# Reading a nanobody interface through its substitutions

The surface this nanobody covers on its target, an ABM domain-containing protein from Actinomycetes, lies where helices meet beta strands. It mixes nonpolar and aromatic side chains with polar and charged ones, and offers backbone groups for hydrogen bonding.

Target sequence: MSAENTKKPVIAITRFKAKPEDSEEVKDRHATLASTVRSAVPGLEEARLGRTEDGTWVGVWRWDSQESLRKAQELAHSLPEAEKAFALASDVTGDTLELLQES

Starting nanobody: QLQLVESGGGLVQPGGSLRLSCEASGFTPFIDAMGWYRQAPGKQRELVAFISRDGSTNYADSVKGRFTISRDNAKNTVYLQMNSLRPEDTAIYYCATLLPGIFGDGPDYIYWGKGTPVTVSS

Computed backbone of the complex, before any changes:
């Protein structure tokens, strides 16, 4: 019996553009959305938001499992907080990573 | 939240016409495709027609040449013009939208309206 039978964490990456004048509101709505999602889906472990040098916003959300991520994806289209956060965003793309190693 | 409001259903004689409308609100910048499914009593819900944001269309074989789907992206509205209606077209017609997954590369989701009944009868 393996003592290391643990969940397989995943990272959800969301990239988008926003108007520079909306930057503070983007941050505020991201924080509100992350709080709402964490309350509804306990598997959200971290929700980071960054920006590249060319101005692309990148959300990096760590989930304890693919199952938790899928629950959140299904829920999100019913959340006013998600609608509000994404209303400021354009050119939205995303990736999901299996977390293979941490150091 | 996403909401879909259908209209235009009703009772019509064989050979008649109806025009269905569906307006979407909420998450509208993310709607990739809109369309119509239908469900007759005791049957599974089946595709009728679907139109992508770029105007590409897909029709069920049973309605090709009789039904025309169109989309007004500025109003987030899809229309279904149904001509030459037959009794076998009797069903509840459901507006459907396809939203891409969010939070990473999640699966696409289909969202449904409440449906609008269409009855084709003498």

Residues are numbered sequentially along each chain, with no antibody numbering scheme. Every structure and every change in binding described here is a computational prediction, unconfirmed by measurement. Each round makes substitutions in the template, the best binder so far, within its CDR1 and CDR3 loops.

## Round 1: G to Y at position 26, G to R at position 104

The binder's G26, in CDR1, grazes the target's E83, while its G104, in CDR3, makes a backbone hydrogen bond to the target's T14. Does putting tyrosine and arginine in their places cost us anything in binding?

Yes, predicted binding drops, and the template stays. The variant has no reliable pose to inspect. Either larger side chain might crowd its surroundings, but this pair cannot tell us which.

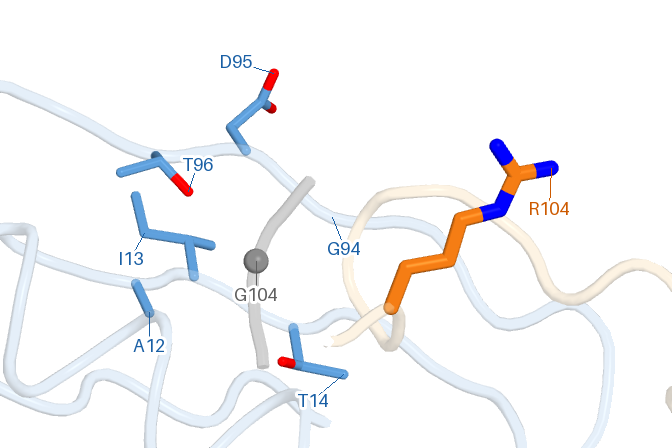
G to R at position 104, laid onto the template's pose, with the old residue gray, the new one orange and target residues including T14, D95 and T96 blue. Throughout, dashed lines are the polar contacts of just the one model drawn; only those that persist from model to model count as bonds in the text.

## Round 2: F to W at position 103

F103, in CDR3, nestles among the target's L33, V37, W61, A72, Q73 and A76, and makes a backbone hydrogen bond to Q73. Would you expect tryptophan here to loosen the binder's hold?

Yes, the modelled hold loosens, so phenylalanine remains. No dependable pose emerges, but a reasonable inference is that this largely hydrophobic pocket fits one ring better than two fused ones.

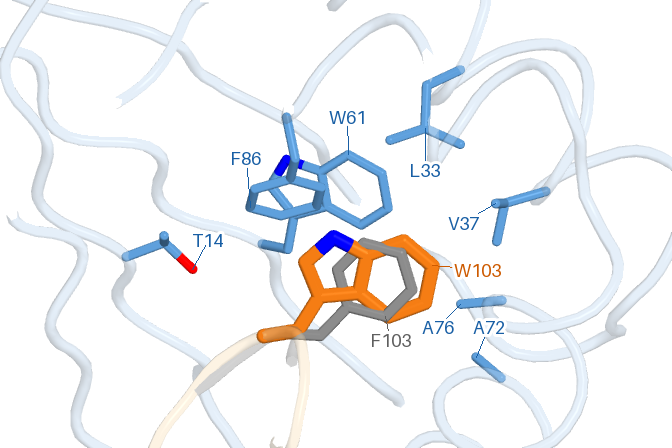
F to W at position 103, with target residues including L33, V37, W61 and F86.

## Round 3: F to V at position 27, G to V at position 106

CDR1's F27 rests against the target's H77, A82 and E83, and CDR3's G106 just brushes the target's Q73. Suppose both were valine. Would this become a poorer binder?

Yes, a poorer one by prediction, and neither substitution is kept. Its placement on the target is uncertain. Valine may be too short to replace the ring at 27, too restrictive for the loop at 106, or both.

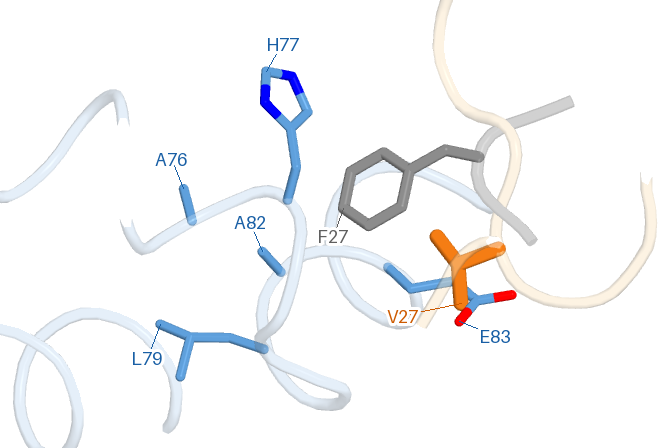
F to V at position 27, laid onto the template's pose, with target residues including H77, A82 and E83.

## Round 4: G to R at position 104

This time arginine is the only substitution, replacing the glycine that bonds through backbone to the target's T14. Would it tighten or loosen the grip?

The computed grip loosens, and the template stands. Arginine alone is enough to leave the binder without a convincing pose, perhaps because there is little room beside the target's strands. The effect of round 1's tyrosine remains unknown.

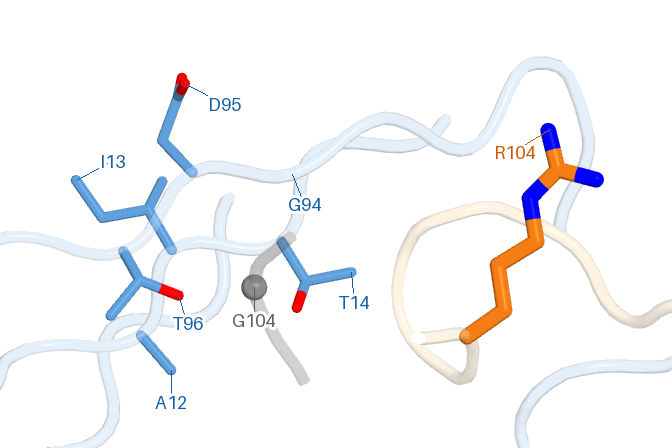
G to R at position 104, overlaid on the template's pose, with the target's A12 to T14 and G94 to T96.

## Round 5: G to K at position 104

Lysine is also long and positive, but has a slimmer tip than arginine. Does using it in place of G104, beside the target's T14, cost any binding?

Yes, binding is predicted to weaken, again with no trustworthy pose, and glycine stays. The loop may need glycine's small size or its backbone freedom. Since both replacements are positive, charge cannot be ruled out either.

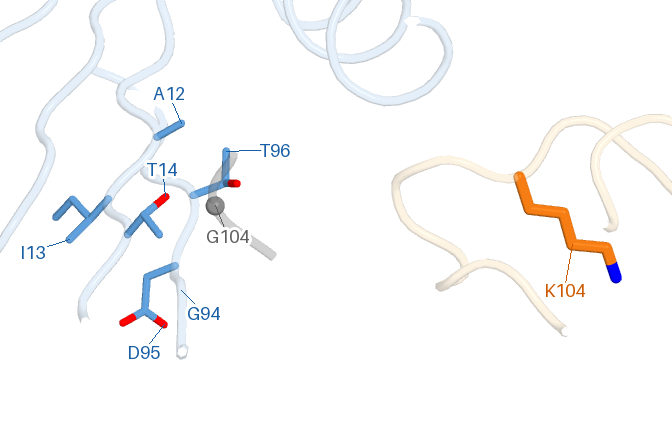
G to K at position 104, overlaid on the template's pose, with the target's A12 to T14 and G94 to T96.

## Round 6: F to T at position 27, F to V at position 103

The binder's F27 lies on the target's H77, A82 and E83, and its F103 occupies the pocket around the target's W61. Would you expect threonine and valine, both small and branched, to loosen the hold?

Yes, it is expected to loosen, and both rings are retained. The variant cannot be placed with confidence. Lost nonpolar packing is a plausible cause, though we cannot divide it between the two sites.

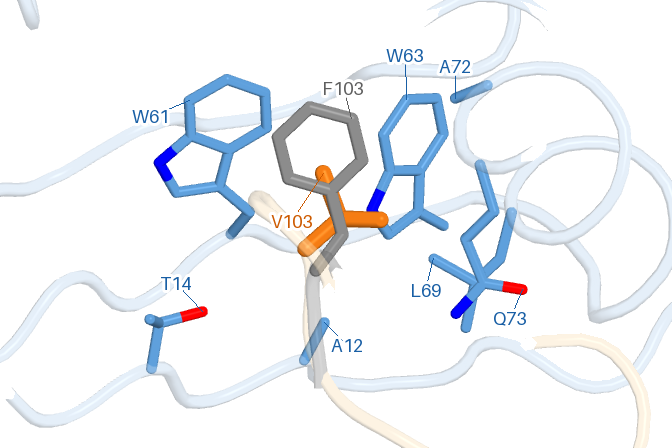
F to V at position 103, with target residues including W61, L69, A72 and Q73.

## Round 7: P to R at position 100

P100, in CDR3, makes a backbone hydrogen bond to the target's H77. Suppose a long, flexible arginine replaced this rigid residue. Would the nanobody become a poorer binder?

No, it is predicted to be a better one, and it becomes the template. R100 hydrogen bonds to the backbone of the target's V92 in place of the H77 bond, and the binder's P29 now leans on V92 too. Meanwhile, the binder's I102 loses its backbone bond to the target's Q73, and its Y109 leaves the target's E74. Arginine's reach to a new backbone partner seems to outweigh those losses.

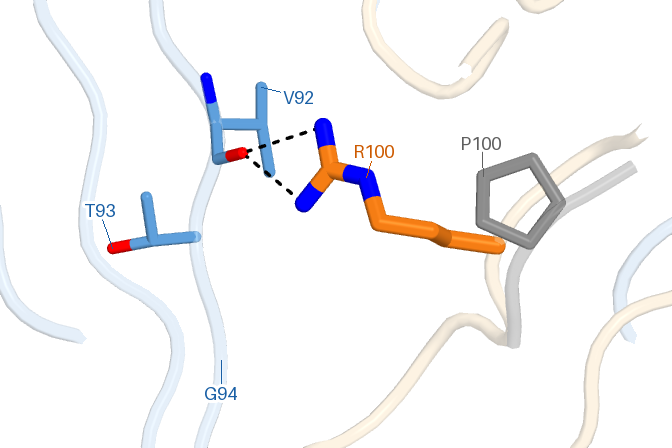
P to R at position 100, with the target's V92, T93 and G94.

## Round 8: P to E at position 107

Another CDR3 proline, P107, makes only glancing contact with the target's Q73. Would glutamate here tighten or loosen the grip?

It loosens the predicted grip, so proline stays. E107 only skims the target's R70, despite their opposite charges. The binder's P29 and F103 also lose their packing against the target's V92 and V37, respectively. This proline may help by holding the loop in shape.

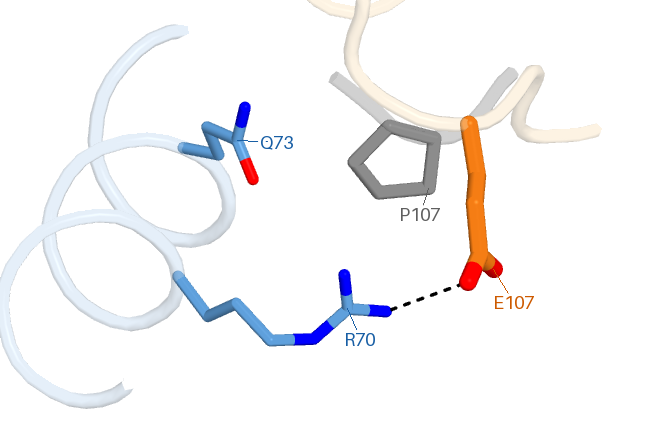
P to E at position 107, with the target's R70 and Q73.

## Round 9: D to A at position 105

CDR3's D105 makes a backbone hydrogen bond to the target's T96 and sits against the target's D95, bringing two negative charges close together. Does alanine here cost us anything?

No, computed binding holds about level, and the template keeps D105. A105 preserves both the packing and the backbone bond. Removing the like charge brings no clear gain, which suggests that the backbone matters more here than the acidic group.

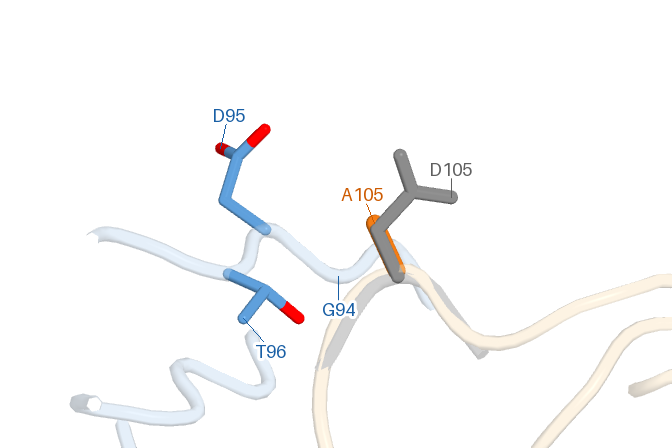
D to A at position 105, with the target's G94, D95 and T96.

## Round 10: D to S at position 105, G to L at position 106

The binder's D105 lies along the target's D95 and T96, while its G106 scarcely meets the target's Q73. Would you expect serine and leucine here to loosen the hold?

Yes, the modelled hold loosens greatly, no reliable pose is found, and the pair is dropped. Since alanine is tolerated at 105, suspicion falls on leucine replacing a flexible glycine, but neither substitution is tested alone.

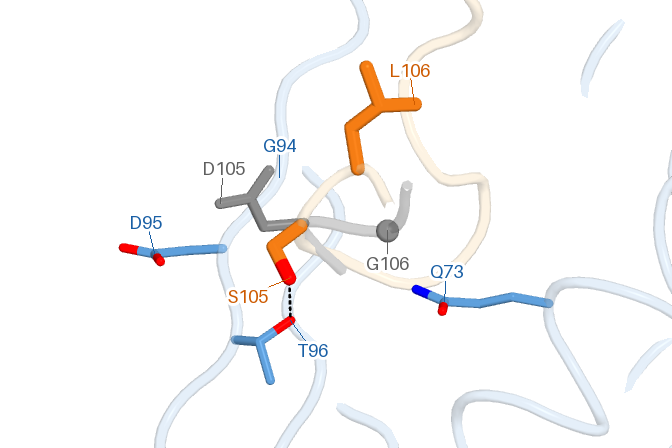
D to S at position 105 and G to L at position 106, with the target's Q73 and G94 to T96.

## Round 11: F to P at position 103

In this template, F103 contacts the target's V37, W61, A72, Q73 and A76, with its backbone bond to Q73 intact. Suppose proline were present instead. Would this be a poorer binder?

Yes, a far poorer one in the prediction, with no settled pose, so the template is unchanged. Proline probably leaves the pocket underfilled. It also constrains the backbone and has no amide hydrogen to donate.

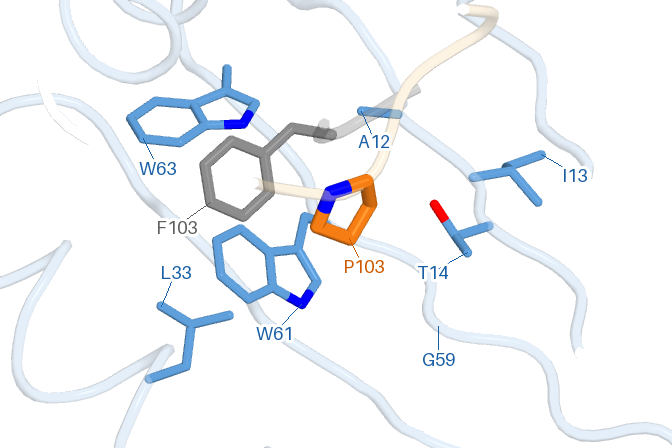
F to P at position 103, with target residues including T14, L33 and W61.

## Round 12: G to F at position 26

The binder's G26 sits at the edge of the interface, lightly touching the target's E83. Would phenylalanine tighten or loosen the grip?

The grip is predicted to loosen, and glycine remains. With the pose uncertain, contacts cannot explain why. CDR1 may need glycine's flexibility here, an idea compatible with round 1.

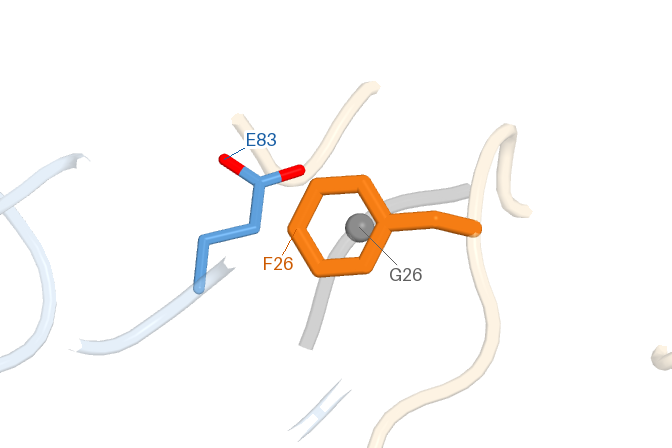
G to F at position 26, laid onto the template's pose, with the target's E83.

## Round 13: F to L at position 30

F30, in CDR1, presses against the target's F86 and V92. Does a smaller, nonaromatic leucine cost us anything in binding?

No, it brings a large predicted gain, and L30 joins R100 in the template. Leucine touches the same two residues, while the binder's P29 and I102 lose contact with the target's V92 and H77, respectively. These contacts do not explain the gain. Leucine may simply fit this nonpolar patch more comfortably than a flat ring.

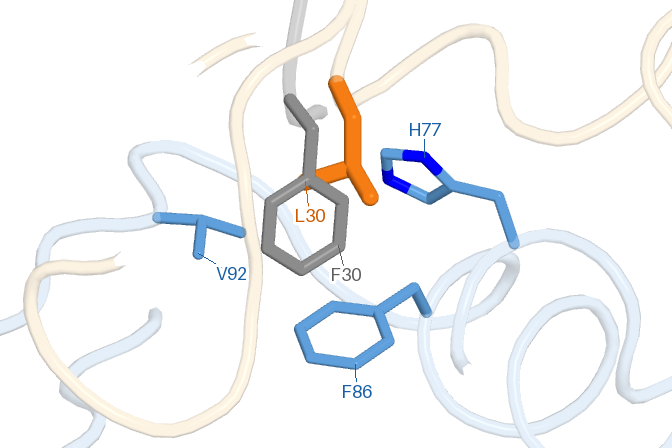
F to L at position 30, with the target's H77, F86 and V92.

## Round 14: G to P at position 101, I to A at position 102

In CDR3, G101 hardly reaches the target's H77, and I102 rests on the target's A76 and F86. Would you expect proline and alanine in their places to loosen the hold?

No, the computed hold tightens, and both enter the template. P101 sits against the target's Q73, and A102 keeps the F86 contact. The binder's G104 regains its backbone bond to the target's T14, and its D105 adds a backbone bond to Q73 and packing against the target's G94. In exchange, R100 loses its bond to the target's V92, and F103 its packing against Q73.

A stiffer, less bulky loop may settle better between helix and strands, though neither substitution can take the credit alone.

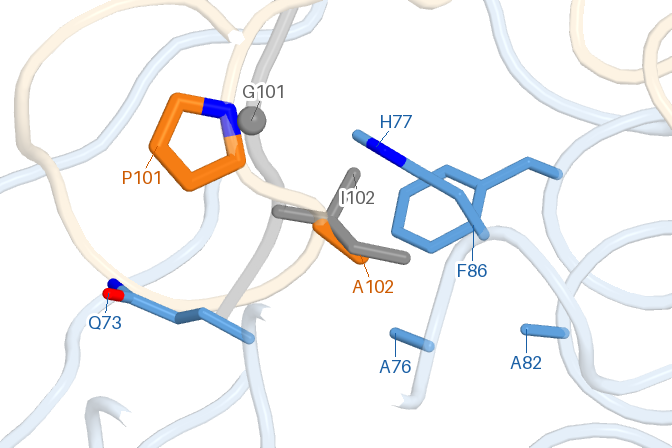
G to P at position 101 and I to A at position 102, with target residues including Q73, A76, H77 and F86.

## Round 15: L to Q at position 99, R to T at position 100

CDR3's L99 lies against the target's H77. Its neighbour R100 now makes a backbone bond to H77 and stretches across the target's V92 and T93. Suppose they were glutamine and threonine. Would the binder be poorer?

Yes, it is predicted to be much poorer, and the template stays. Q99 hydrogen bonds to H77, but T100 finds no lasting contact. The binder's D105 gains hydrogen bonds to the target's T96 while leaving G94, and its P29 meets the target's F86. The new polar bonds apparently cannot repay the lost packing, although each substitution's share is unknown.

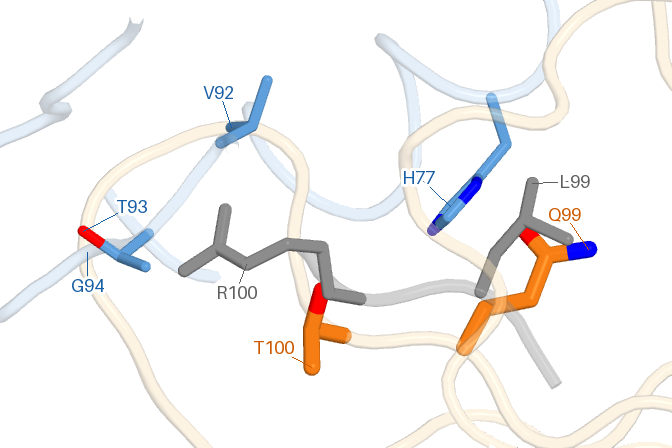
L to Q at position 99 and R to T at position 100, with the target's H77 and V92 to G94.

## Round 16: F to P at position 103

Now preceded by P101 and A102, the binder's F103 touches the target's L33, V37, W61, A72 and A76 and still bonds through backbone to Q73. Would proline tighten or loosen the grip in this setting?

It sharply loosens the predicted grip, leaving no credible pose, and F103 stays. The reshaped loop seems still to depend on the ring, its backbone bond, or both.

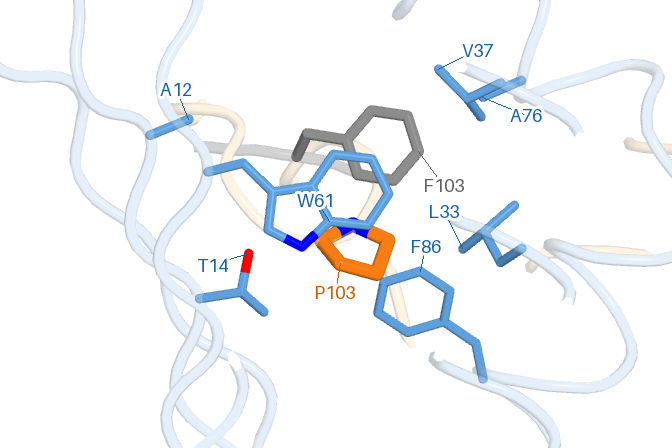
F to P at position 103, with target residues including L33, V37, W61 and A76.

## The resulting design

The best design is the one from round 14, predicted to bind far better than the start. It carries F to L at position 30, P to R at position 100, G to P at position 101 and I to A at position 102.

Final sequence: QLQLVESGGGLVQPGGSLRLSCEASGFTPLIDAMGWYRQAPGKQRELVAFISRDGSTNYADSVKGRFTISRDNAKNTVYLQMNSLRPEDTAIYYCATLLRPAFGDGPDYIYWGKGTPVTVSS

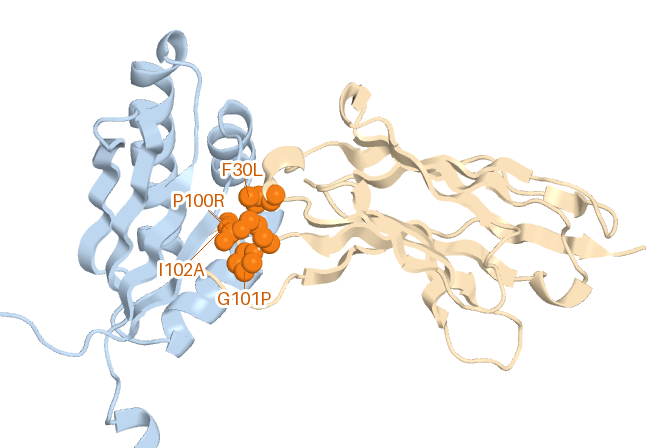
The whole final complex, with the target pale blue, the binder pale orange and side chains that differ from the start as orange spheres.

## What this target wants from a binder

The predictions favor a CDR3 that places phenylalanine at 103 in the target's pocket of L33, V37, W61, A72 and A76, with backbone bonds from binder positions 103 to 105 to the target's Q73, T14 and T96. They favor a long arginine at 100, reaching the target's V92 and T93, followed by proline and alanine as a pair. In CDR1, leucine at 30 suits the target's F86 and V92 better than phenylalanine. The binder's F27, L99, Y109 and Y111 surround the target's H77 with aromatic and nonpolar side chains, though none is tested alone.

Position 105 accepts alanine as readily as aspartate. The predictions disfavor tryptophan or proline at 103, long positive side chains at 104, phenylalanine at 26 and glutamate at 107. Glycine remains the safer choice at 26 and 104, and also at 106, where the evidence comes only from paired substitutions.